# Nanobody mutations against a Shewanella DUF2835 family protein

Target, a DUF2835 family protein from uncultured Shewanella sp.: MRTFTFKVNFSYHEFMPFYQGKINNIEVRDREQQVIWINGRHFRPFLTLNGVNGLFKLTLSQRGDIISLNKLE

Starting nanobody (numbered sequentially, not by an antibody scheme): QVQLVESGGGSVQAGGSLRLSCAASGNTFDLVQFGWFRQAPGKEREGVAALTTSGGNTYYADSVKGRFTVSLDNAKNTVYLQMNSLKPEDTALYYCAAGKISIANEALLAEMYNYWGQGTQVTVSA

A model of the two together, with the target as the first chain:
């Protein structure tokens, strides 16, 4: 099990096309400077009129499966 | 549910070229990277080449740099491996893999891949 902590600051307009167009990968950088690409659809539960903003924790299995994505702040 | 189907394997003399294809089907919208792996008899599977599905980042094992090129046709969800200047040590079963997450510097690690094809054999004779 591996975890990554990172900040996200996407505007509402930057986020909405993920569900209406081609697959869009979001690039985030964790505290250890690792660059991570993940599909933006995983952030859908956190979308507001101000977009997606906060500190997030991603949990992966040892096989690279996404176990959870939780908002910390 | 993602299916990956490799094709293009075969036999070739040293110095020759082959192009592998991998067609992805099913729920591919979450995929963020594709990778090519190979396994020779009696050896561990090793990562050969990988790319992200957007942004165009590519990664290569040192043993194939300058000889192999990975590419993606997003419209067809098909990834290619162009293999030039083939050597007998490139003989292996080649696997296509797809992942739902990509971590820089880990694109050639098998544990970063969720879906795997059945493999296509490449044989390079001296």
């Amino acid at each position: 099990m591996r975890t990554f902590t990172f900040k996200v600051n996407f505007s509402y307009h930057e986020f909405m096309p993920f569900y209406q167009g081609k697959i869009n990968n979001i690039e985030v950088r964790d505290r250890e400077q690792q660059v991570i690409w993940i599909n933006g659809r995983h952030f859908r539960p956190f979308l507001t009129l101000n977009g997606v903003n906060g500190l997030f924790k991603l949990t992966l299995s040892q096989r690279g499966d996404i176990i959870s994505l939780n908002k910390l702040e | 549910q993602v299916q990956l189907v490799e094709s293009g394997g075969g036999s070739v003399q040293a110095g020759g070229s082959l192009r592998l294809s991998c067609a992805a089907s099913g729920n591919t919208f979450d995929l963020v990277q594709f990778g090519w792996f190979r396994q020779a008899p009696g050896k561990e599977r090793e990562g050969v080449a990988a790319l992200t599905t957007s942004g165009g980042n590519t990664y290569y094992a040192d043993s194939v740099k300058g000889r192999f090129t990975v590419s993606l046709d997003n419209a067809k969800n098909t990834v290619y491996l162009q293999m030039n200047s083939l050597k007998p040590e490139d003989t292996a079963l080649y696997y296509c893999a797809a992942g739902k997450i990509s971590i820089a510097n880990e694109a050639l690690l098998a544990e970063m891949y969720n879906y795997w094809g059945q493999g296509t054999q490449v044989t390079v004779s001296a």

All structures and binding effects described here are computed predictions, not measurements.

## Trial 1: Thr28→Met

The binder's Thr28, in CDR1, makes no lasting contact with the target. How does methionine here change affinity?

Prediction: Probably leaves it unchanged. Methionine finds no partner either. The starting design remains the template, the best design so far.

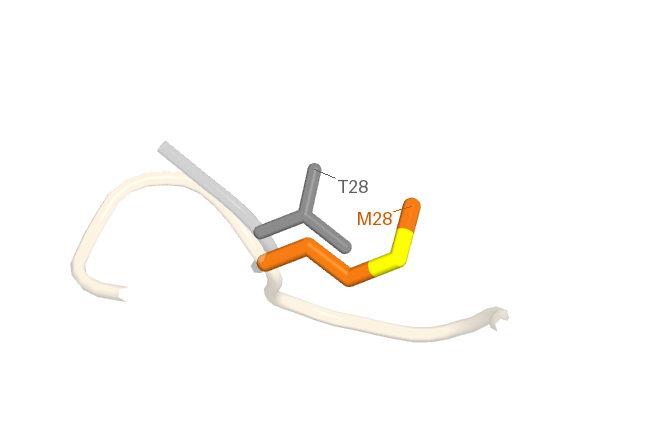
Thr28→Met, with no target residue near enough to draw; close-ups show old side chains gray, new ones orange and target residues blue. Throughout, dashed lines are the polar contacts of just the one model drawn; some don't hold up in repeat predictions, and the text doesn't count them.

## Trial 2: Asp30→Glu + Ser102→Gly + Asn114→Gln

Asp30 in CDR1 grazes target Asn39, Arg41 and His42. In CDR3, Ser102 lies against target Trp37 and pairs with its backbone, while Asn114 hydrogen-bonds to target Asp65 and the Gly64 backbone. Is binding better or worse with these mutations?

Prediction: Better, and this becomes the template. Glu30 forms a salt bridge with target Arg41, Gly102 keeps only the backbone bond, and Gln114 switches to the target's Arg63 backbone. Binder Asn57 now meets Trp37, and binder Lys100 bridges to Asp65. The new charge pairs or extra room beside Trp37 may help, but no mutation is isolated.

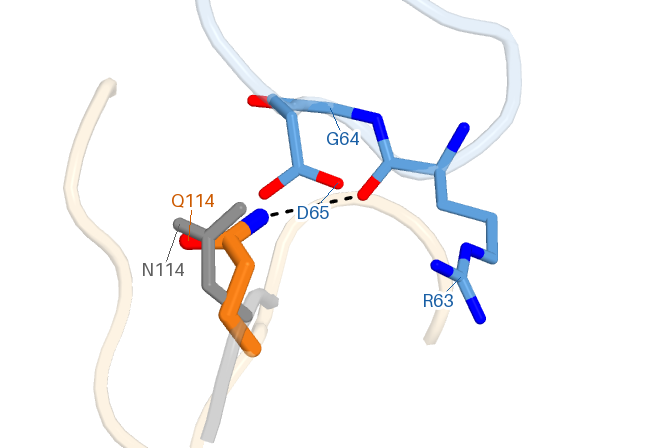
Asn114→Gln with target Arg63, Gly64 and Asp65.

## Trial 3: Glu111→Gly + Gln114→Asn

In CDR3, Glu111 skims the target's Gln62–Gly64 loop, and Gln114 bonds to its Arg63 backbone. True or false: this pair weakens binding.

Prediction: False; binding barely shifts, and the template stays. Gly111 remains peripheral. Asn114 keeps the Arg63 bond and adds one to target Asp65, while binder Ile101 loses target Ile36. An extra hydrogen bond need not bring a net gain.

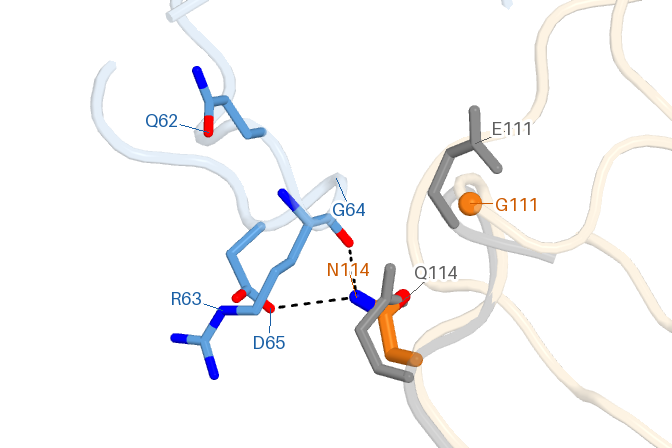
Glu111→Gly + Gln114→Asn with target Gln62 through Asp65.

## Trial 4: Phe29→Leu + Asn105→Thr

Phe29 in CDR1 makes a backbone hydrogen bond to target Asn39, and Asn105 in CDR3 brushes target Gln34. Does this pair favour binding or disfavour it?

Prediction: Neither, it seems, so the template stands. Both contacts persist, though binder Ile101 loses target Ile38. A bond made through the backbone plausibly tolerates a different side chain.

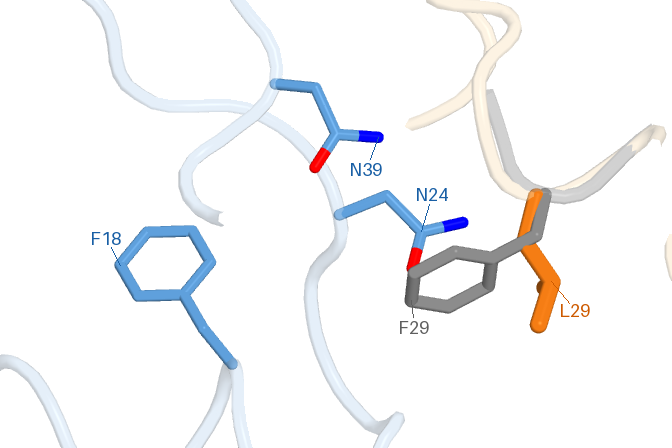
Phe29→Leu with target Phe18, Asn24 and Asn39.

## Trial 5: Phe29→Gln + Ala104→Val

Phe29 bonds to target Asn39. Ala104 in CDR3 pairs backbones with target Val35 and nestles against Val35 and Trp37. How do these mutations change affinity?

Prediction: Probably lowers it sharply, and both are dropped. The same contacts remain, so they do not explain the loss. Branched valine may crowd the paired backbones, although Gln29 could also contribute.

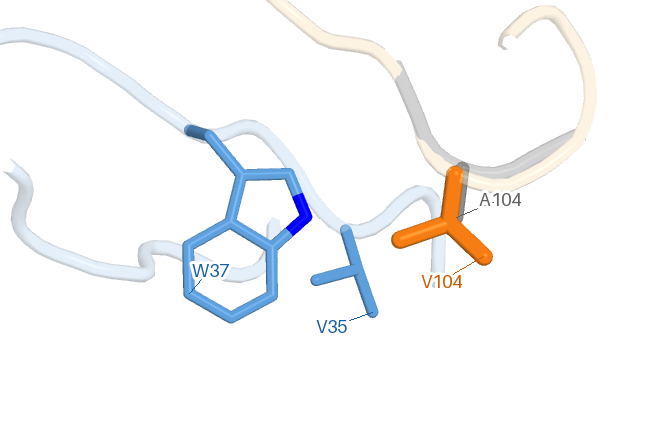
Ala104→Val with target Val35 and Trp37.

## Trial 6: Thr52→Ile

Thr52 in CDR2 rests against target Trp37. Does isoleucine leave binding better or worse than the template's?

Prediction: Better, making this the new template. Ile52 touches the same tryptophan, while binder Ala104 stops packing against target Val35. Replacing a hydroxyl with hydrocarbon likely gives the indole ring a more suitable nonpolar neighbour.

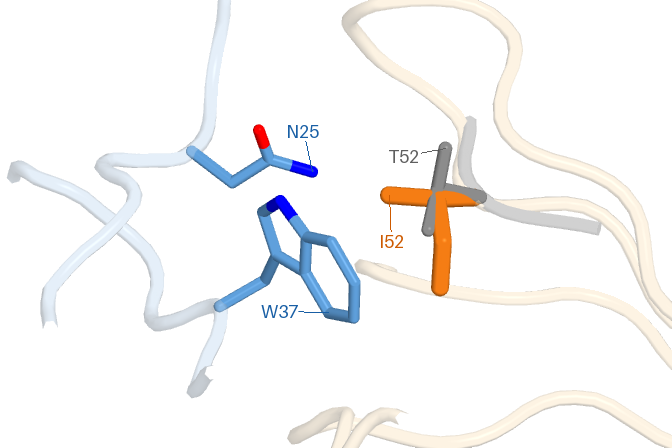
Thr52→Ile with target Asn25 and Trp37.

## Trial 7: Lys100→Arg + Ile101→Leu

In CDR3, Lys100 forms a salt bridge with target Asp65, and Ile101 sits among target Ile36, Ile38, Leu60 and Ile66. True or false: these mutations weaken binding.

Prediction: False; it hardly moves, and the template is kept. Arg100 preserves the bridge, Leu101 keeps its neighbours except Ile38, and binder Tyr59 reaches target Trp37. Conserving charge and hydrophobic character appears sufficient.

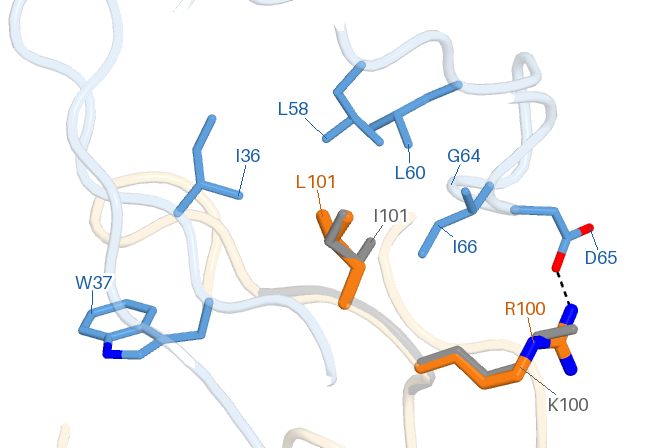
Lys100→Arg + Ile101→Leu with target Ile36, Leu60, Asp65 and Ile66.

## Trial 8: Phe29→Ser

In the current template, Phe29 leans on target Phe18 and Asn24 besides bonding to Asn39. Does serine favour binding or disfavour it?

Prediction: Apparently neither, and Phe29 stays. Serine gives up the packing but keeps the backbone bond, suggesting that the ring contributes little.

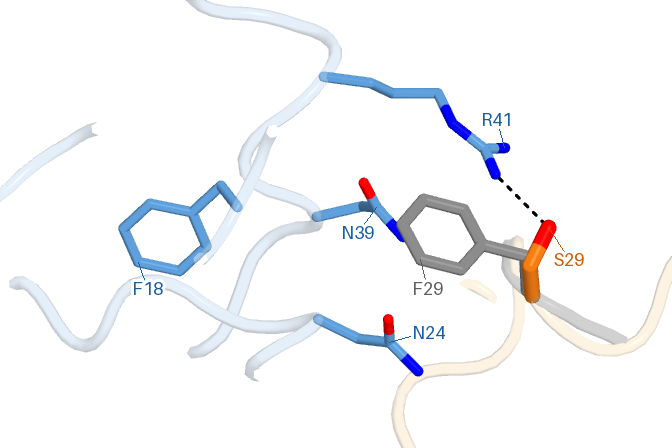
Phe29→Ser with target Phe18, Asn24, Asn39 and Arg41.

## Trial 9: Phe29→Ser + Glu30→Asp + Ile52→Thr

Phe29 touches target Phe18, Asn24 and Asn39, Glu30 pairs with target Arg41, and Ile52 meets target Trp37. How does this combination change affinity?

Prediction: Probably lowers it, so the template holds. Ser29 retains only the backbone bond, Asp30 still bridges to Arg41, and Thr52 still touches Trp37. Binder Tyr59 gains Trp37, while binder Lys100 loses its bridge to target Asp65. Reversing trial 6's mutation is the likeliest cost.

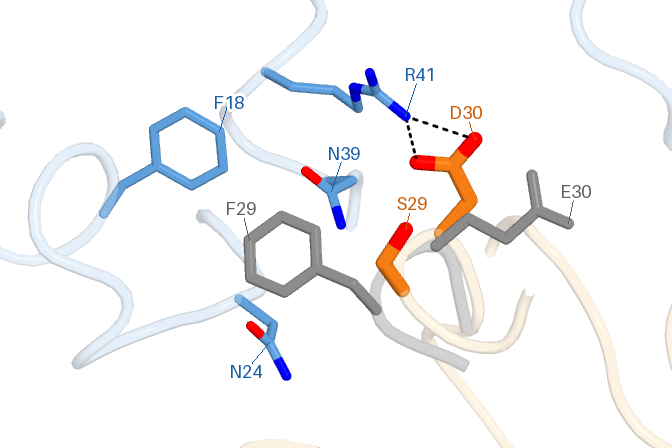
Phe29→Ser + Glu30→Asp with target Phe18, Asn24, Asn39 and Arg41.

## Trial 10: Phe29→Val + Leu31→Phe + Asn105→Leu

Phe29 contacts target Phe18, Asn24 and Asn39. Leu31 in CDR1 only grazes target Asn24, as Asn105 does Gln34. Is binding better or worse with these mutations?

Prediction: Worse, and none is kept. Val29 loses the ring's packing, while Phe31 and Leu105 stay marginal. Serine shed that packing harmlessly, so the contacts offer no clear explanation.

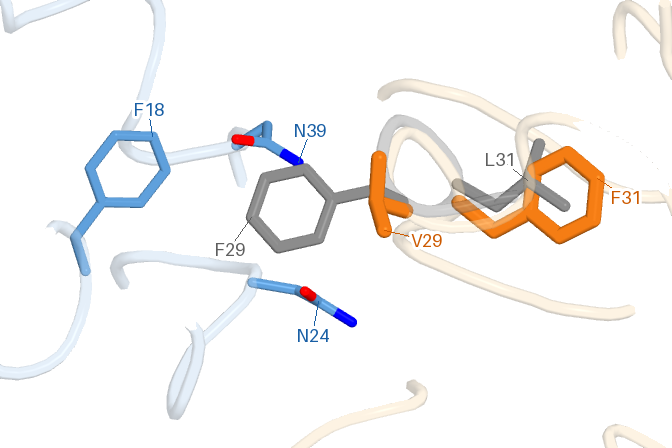
Phe29→Val + Leu31→Phe with target Phe18, Asn24 and Asn39.

## Trial 11: Asn57→Arg

Asn57 in CDR2 lies against target Trp37. True or false: arginine here weakens binding.

Prediction: False; binding is about level, and the template is unchanged. Arg57 keeps Trp37 and adds a salt bridge to target Glu27. The cost of desolvating the charges and ordering a long side chain may cancel that benefit.

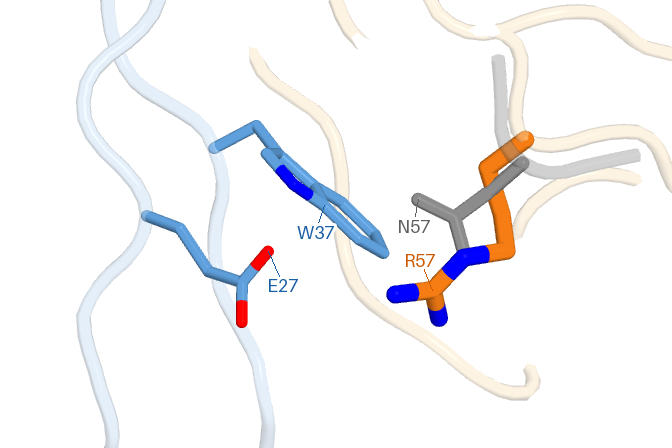
Asn57→Arg with target Glu27 and Trp37.

## Trial 12: Ile101→Asn

Ile101 contacts target Ile36, Ile38, Leu60 and Ile66. Does asparagine favour binding or disfavour it?

Prediction: Strongly disfavours it, so Ile101 stays. Asn101 hydrogen-bonds to the target's Gly64 backbone but retains only Ile66 from the hydrophobic patch. A polar amide likely cannot replace the nonpolar burial that isoleucine or leucine provides.

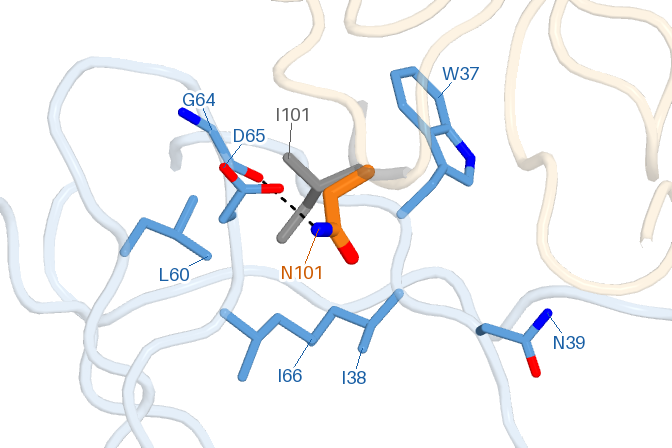
Ile101→Asn with target Ile38, Leu60, Gly64 and Ile66.

## Trial 13: Phe29→Val + Val32→Ser + Ala104→Tyr

Phe29 touches target Phe18, Asn24 and Asn39. Val32 in CDR1 fits against target Asn25, Trp37, Ile38 and Asn39. Ala104 bonds to the target's Val35 backbone and touches Trp37. How do these mutations change affinity?

Prediction: Probably lowers it greatly, and the template stands. Val29 keeps only its backbone bond, Ser32 trades packing for hydrogen bonds to Asn25, and Tyr104 adds packing against Val35. Binder Ile103 gains target Gln34, but Glu30 loses target Arg41 and Ile101 loses target Ile36. Lost nonpolar contact at 32 and bulk at 104 are both plausible causes.

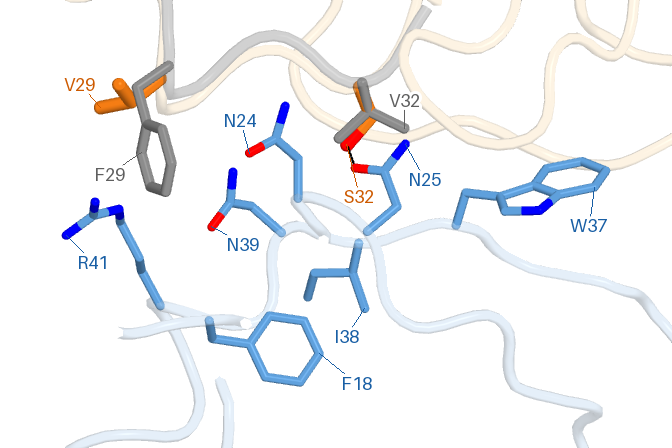
Phe29→Val + Val32→Ser with target Phe18, Asn25, Trp37, Ile38 and Asn39.

## Trial 14: Glu30→Asp

Glu30 forms a salt bridge with Arg41 on the target's helix. Does the shorter acid leave binding better or worse?

Prediction: Neither; it looks about equal, and Glu30 stays. Asp30 keeps the bridge and packs against Arg41, while binder Val32 loses target Asn39. Either acid seems to serve, so glutamate alone probably does not explain trial 2.

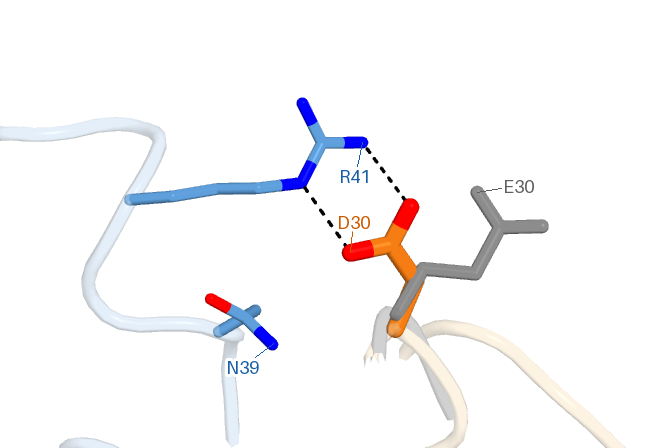
Glu30→Asp with target Asn39 and Arg41.

## Trial 15: Glu30→Asp + Gln33→Met + Gly102→Ser

Glu30 pairs with target Arg41, Gln33 in CDR1 has no stable target partner, and Gly102 bonds to the target's Trp37 backbone. True or false: this combination weakens binding.

Prediction: True, so it is set aside. Asp30 keeps its bridge, Met33 finds no partner, Ser102 adds packing against Trp37, and binder Ala104 regains packing against target Val35. Since Asp30 alone is neutral, suspicion falls on Met33 or Ser102. A preference for glycine beside Trp37 would also fit trial 2.

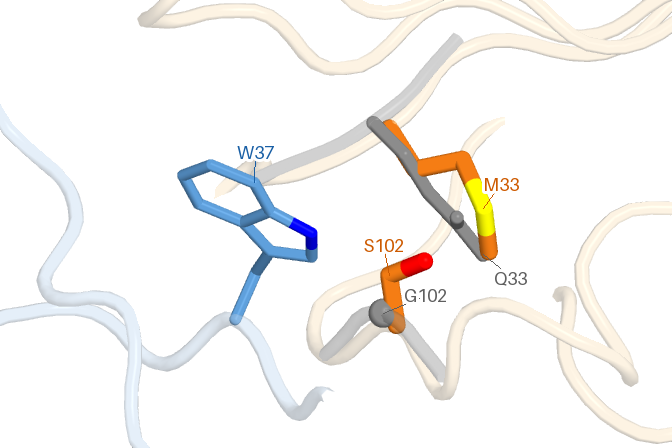
Gln33→Met + Gly102→Ser with target Trp37.

## Trial 16: Gln33→Ile + Tyr59→Phe

Gln33 makes no steady target contact, and Tyr59 in CDR2 just brushes target Trp37. Does this pair favour binding or disfavour it?

Prediction: Favours it, and both enter the template. Phe59 settles against Trp37, while Ile33 still lacks a target partner. Binder Asn105 gains a hydrogen bond to target Gln34, although Glu30 loses its Arg41 bridge and Ile101 loses target Ile66. Better nonpolar cover for Trp37 may be responsible, but Ile33 could act indirectly by shaping the loops.

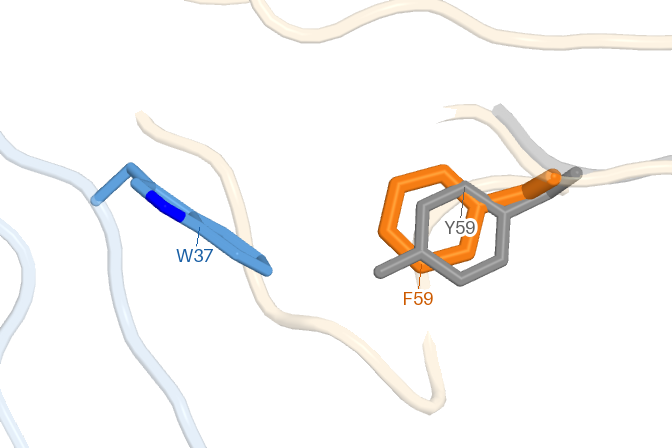
Tyr59→Phe with target Trp37.

## Trial 17: Ile103→Phe + Ala104→Val

Ile103 in CDR3 rests on target Phe4. Ala104 touches target Trp37 and pairs with the Val35 backbone. How does this pair change affinity?

Prediction: Probably lowers it steeply, and neither is kept. Phe103 spreads onto target Gln34, Ile36 and Leu60, and Val104 onto Gln34 and Val35, while binder Asn105 loses its Gln34 bond. The added contact may reflect crowding. Every trial enlarging Ala104 fares far worse, though always alongside other mutations.

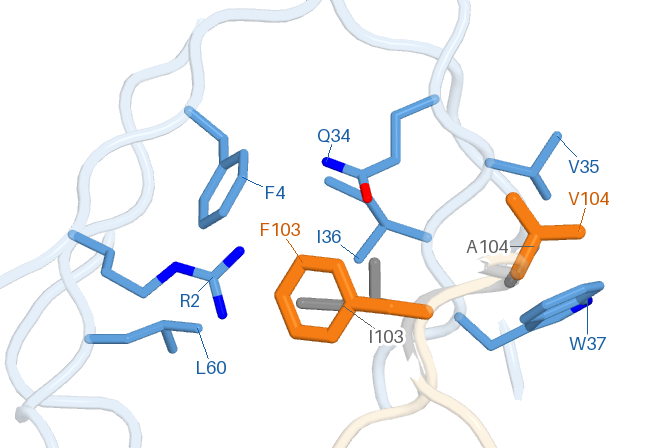
Ile103→Phe + Ala104→Val with target Phe4, Gln34 through Trp37, and Leu60.

## Trial 18: Phe29→Leu + Glu30→Ala + Val32→Asp

Phe29 bonds to target Asn39, and Glu30 now only skims Asn39 and Arg41. Val32 sits against target Asn25, Trp37, Ile38 and Asn39. Is binding better or worse with these mutations?

Prediction: Worse, so the template stays. Leu29 keeps the backbone bond and Ala30 remains marginal. Asp32 gains hydrogen bonds to Asn39 but loses Trp37. As with Ser32, a polar group may suit this partly nonpolar site poorly, though losing the acid at 30 could also matter.

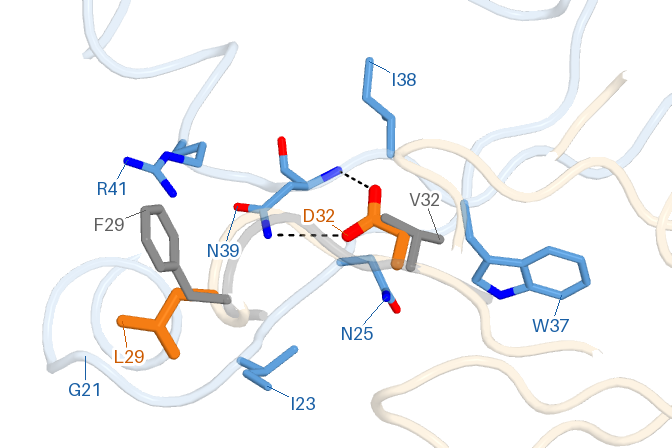
Phe29→Leu + Val32→Asp with target Asn25, Trp37, Ile38 and Asn39.

## The final design

The best design comes from trial 16 and carries Asp30→Glu + Gln33→Ile + Thr52→Ile + Tyr59→Phe + Ser102→Gly + Asn114→Gln. It is predicted to bind far better than the starting nanobody, with a confidently modelled interface.

Final sequence: QVQLVESGGGSVQAGGSLRLSCAASGNTFELVIFGWFRQAPGKEREGVAALITSGGNTFYADSVKGRFTVSLDNAKNTVYLQMNSLKPEDTALYYCAAGKIGIANEALLAEMYQYWGQGTQVTVSA

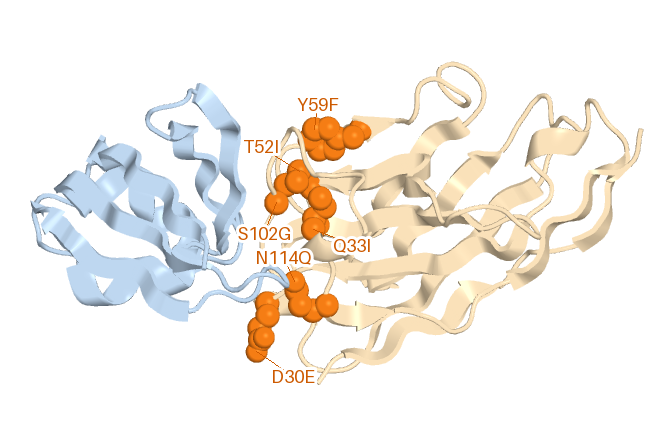
The final complex, with the target pale blue, the binder pale orange and side chains that differ from the start as orange spheres.

## What this target wants from a binder

The predictions favour a CDR3 that pairs with the target's Val35–Trp37 strand through the backbones of binder residues 102 and 104. Small side chains, glycine and alanine, appear to suit these positions, though neither is tested alone. Binder position 101 needs an aliphatic residue, isoleucine or leucine, against target Ile36 and Leu60, with Ile103 beside target Phe4.

They also favour nonpolar company for target Trp37. Binder Ile52 has the most direct support, while the evidence for Phe59 and Val32 comes from combined mutations.

Among polar contacts, binder Thr53 and Ser54 bond to target Asn25, and binder Glu106 pairs with target Arg2, but these positions are never varied. Binder positions 29, 30, 57 and 114 tolerate some substitution, and an added salt bridge or hydrogen bond does not reliably improve predicted binding.

The predictions argue against a polar residue at binder position 101 and, more tentatively, against polar residues at 32 or extra bulk from 102 through 104.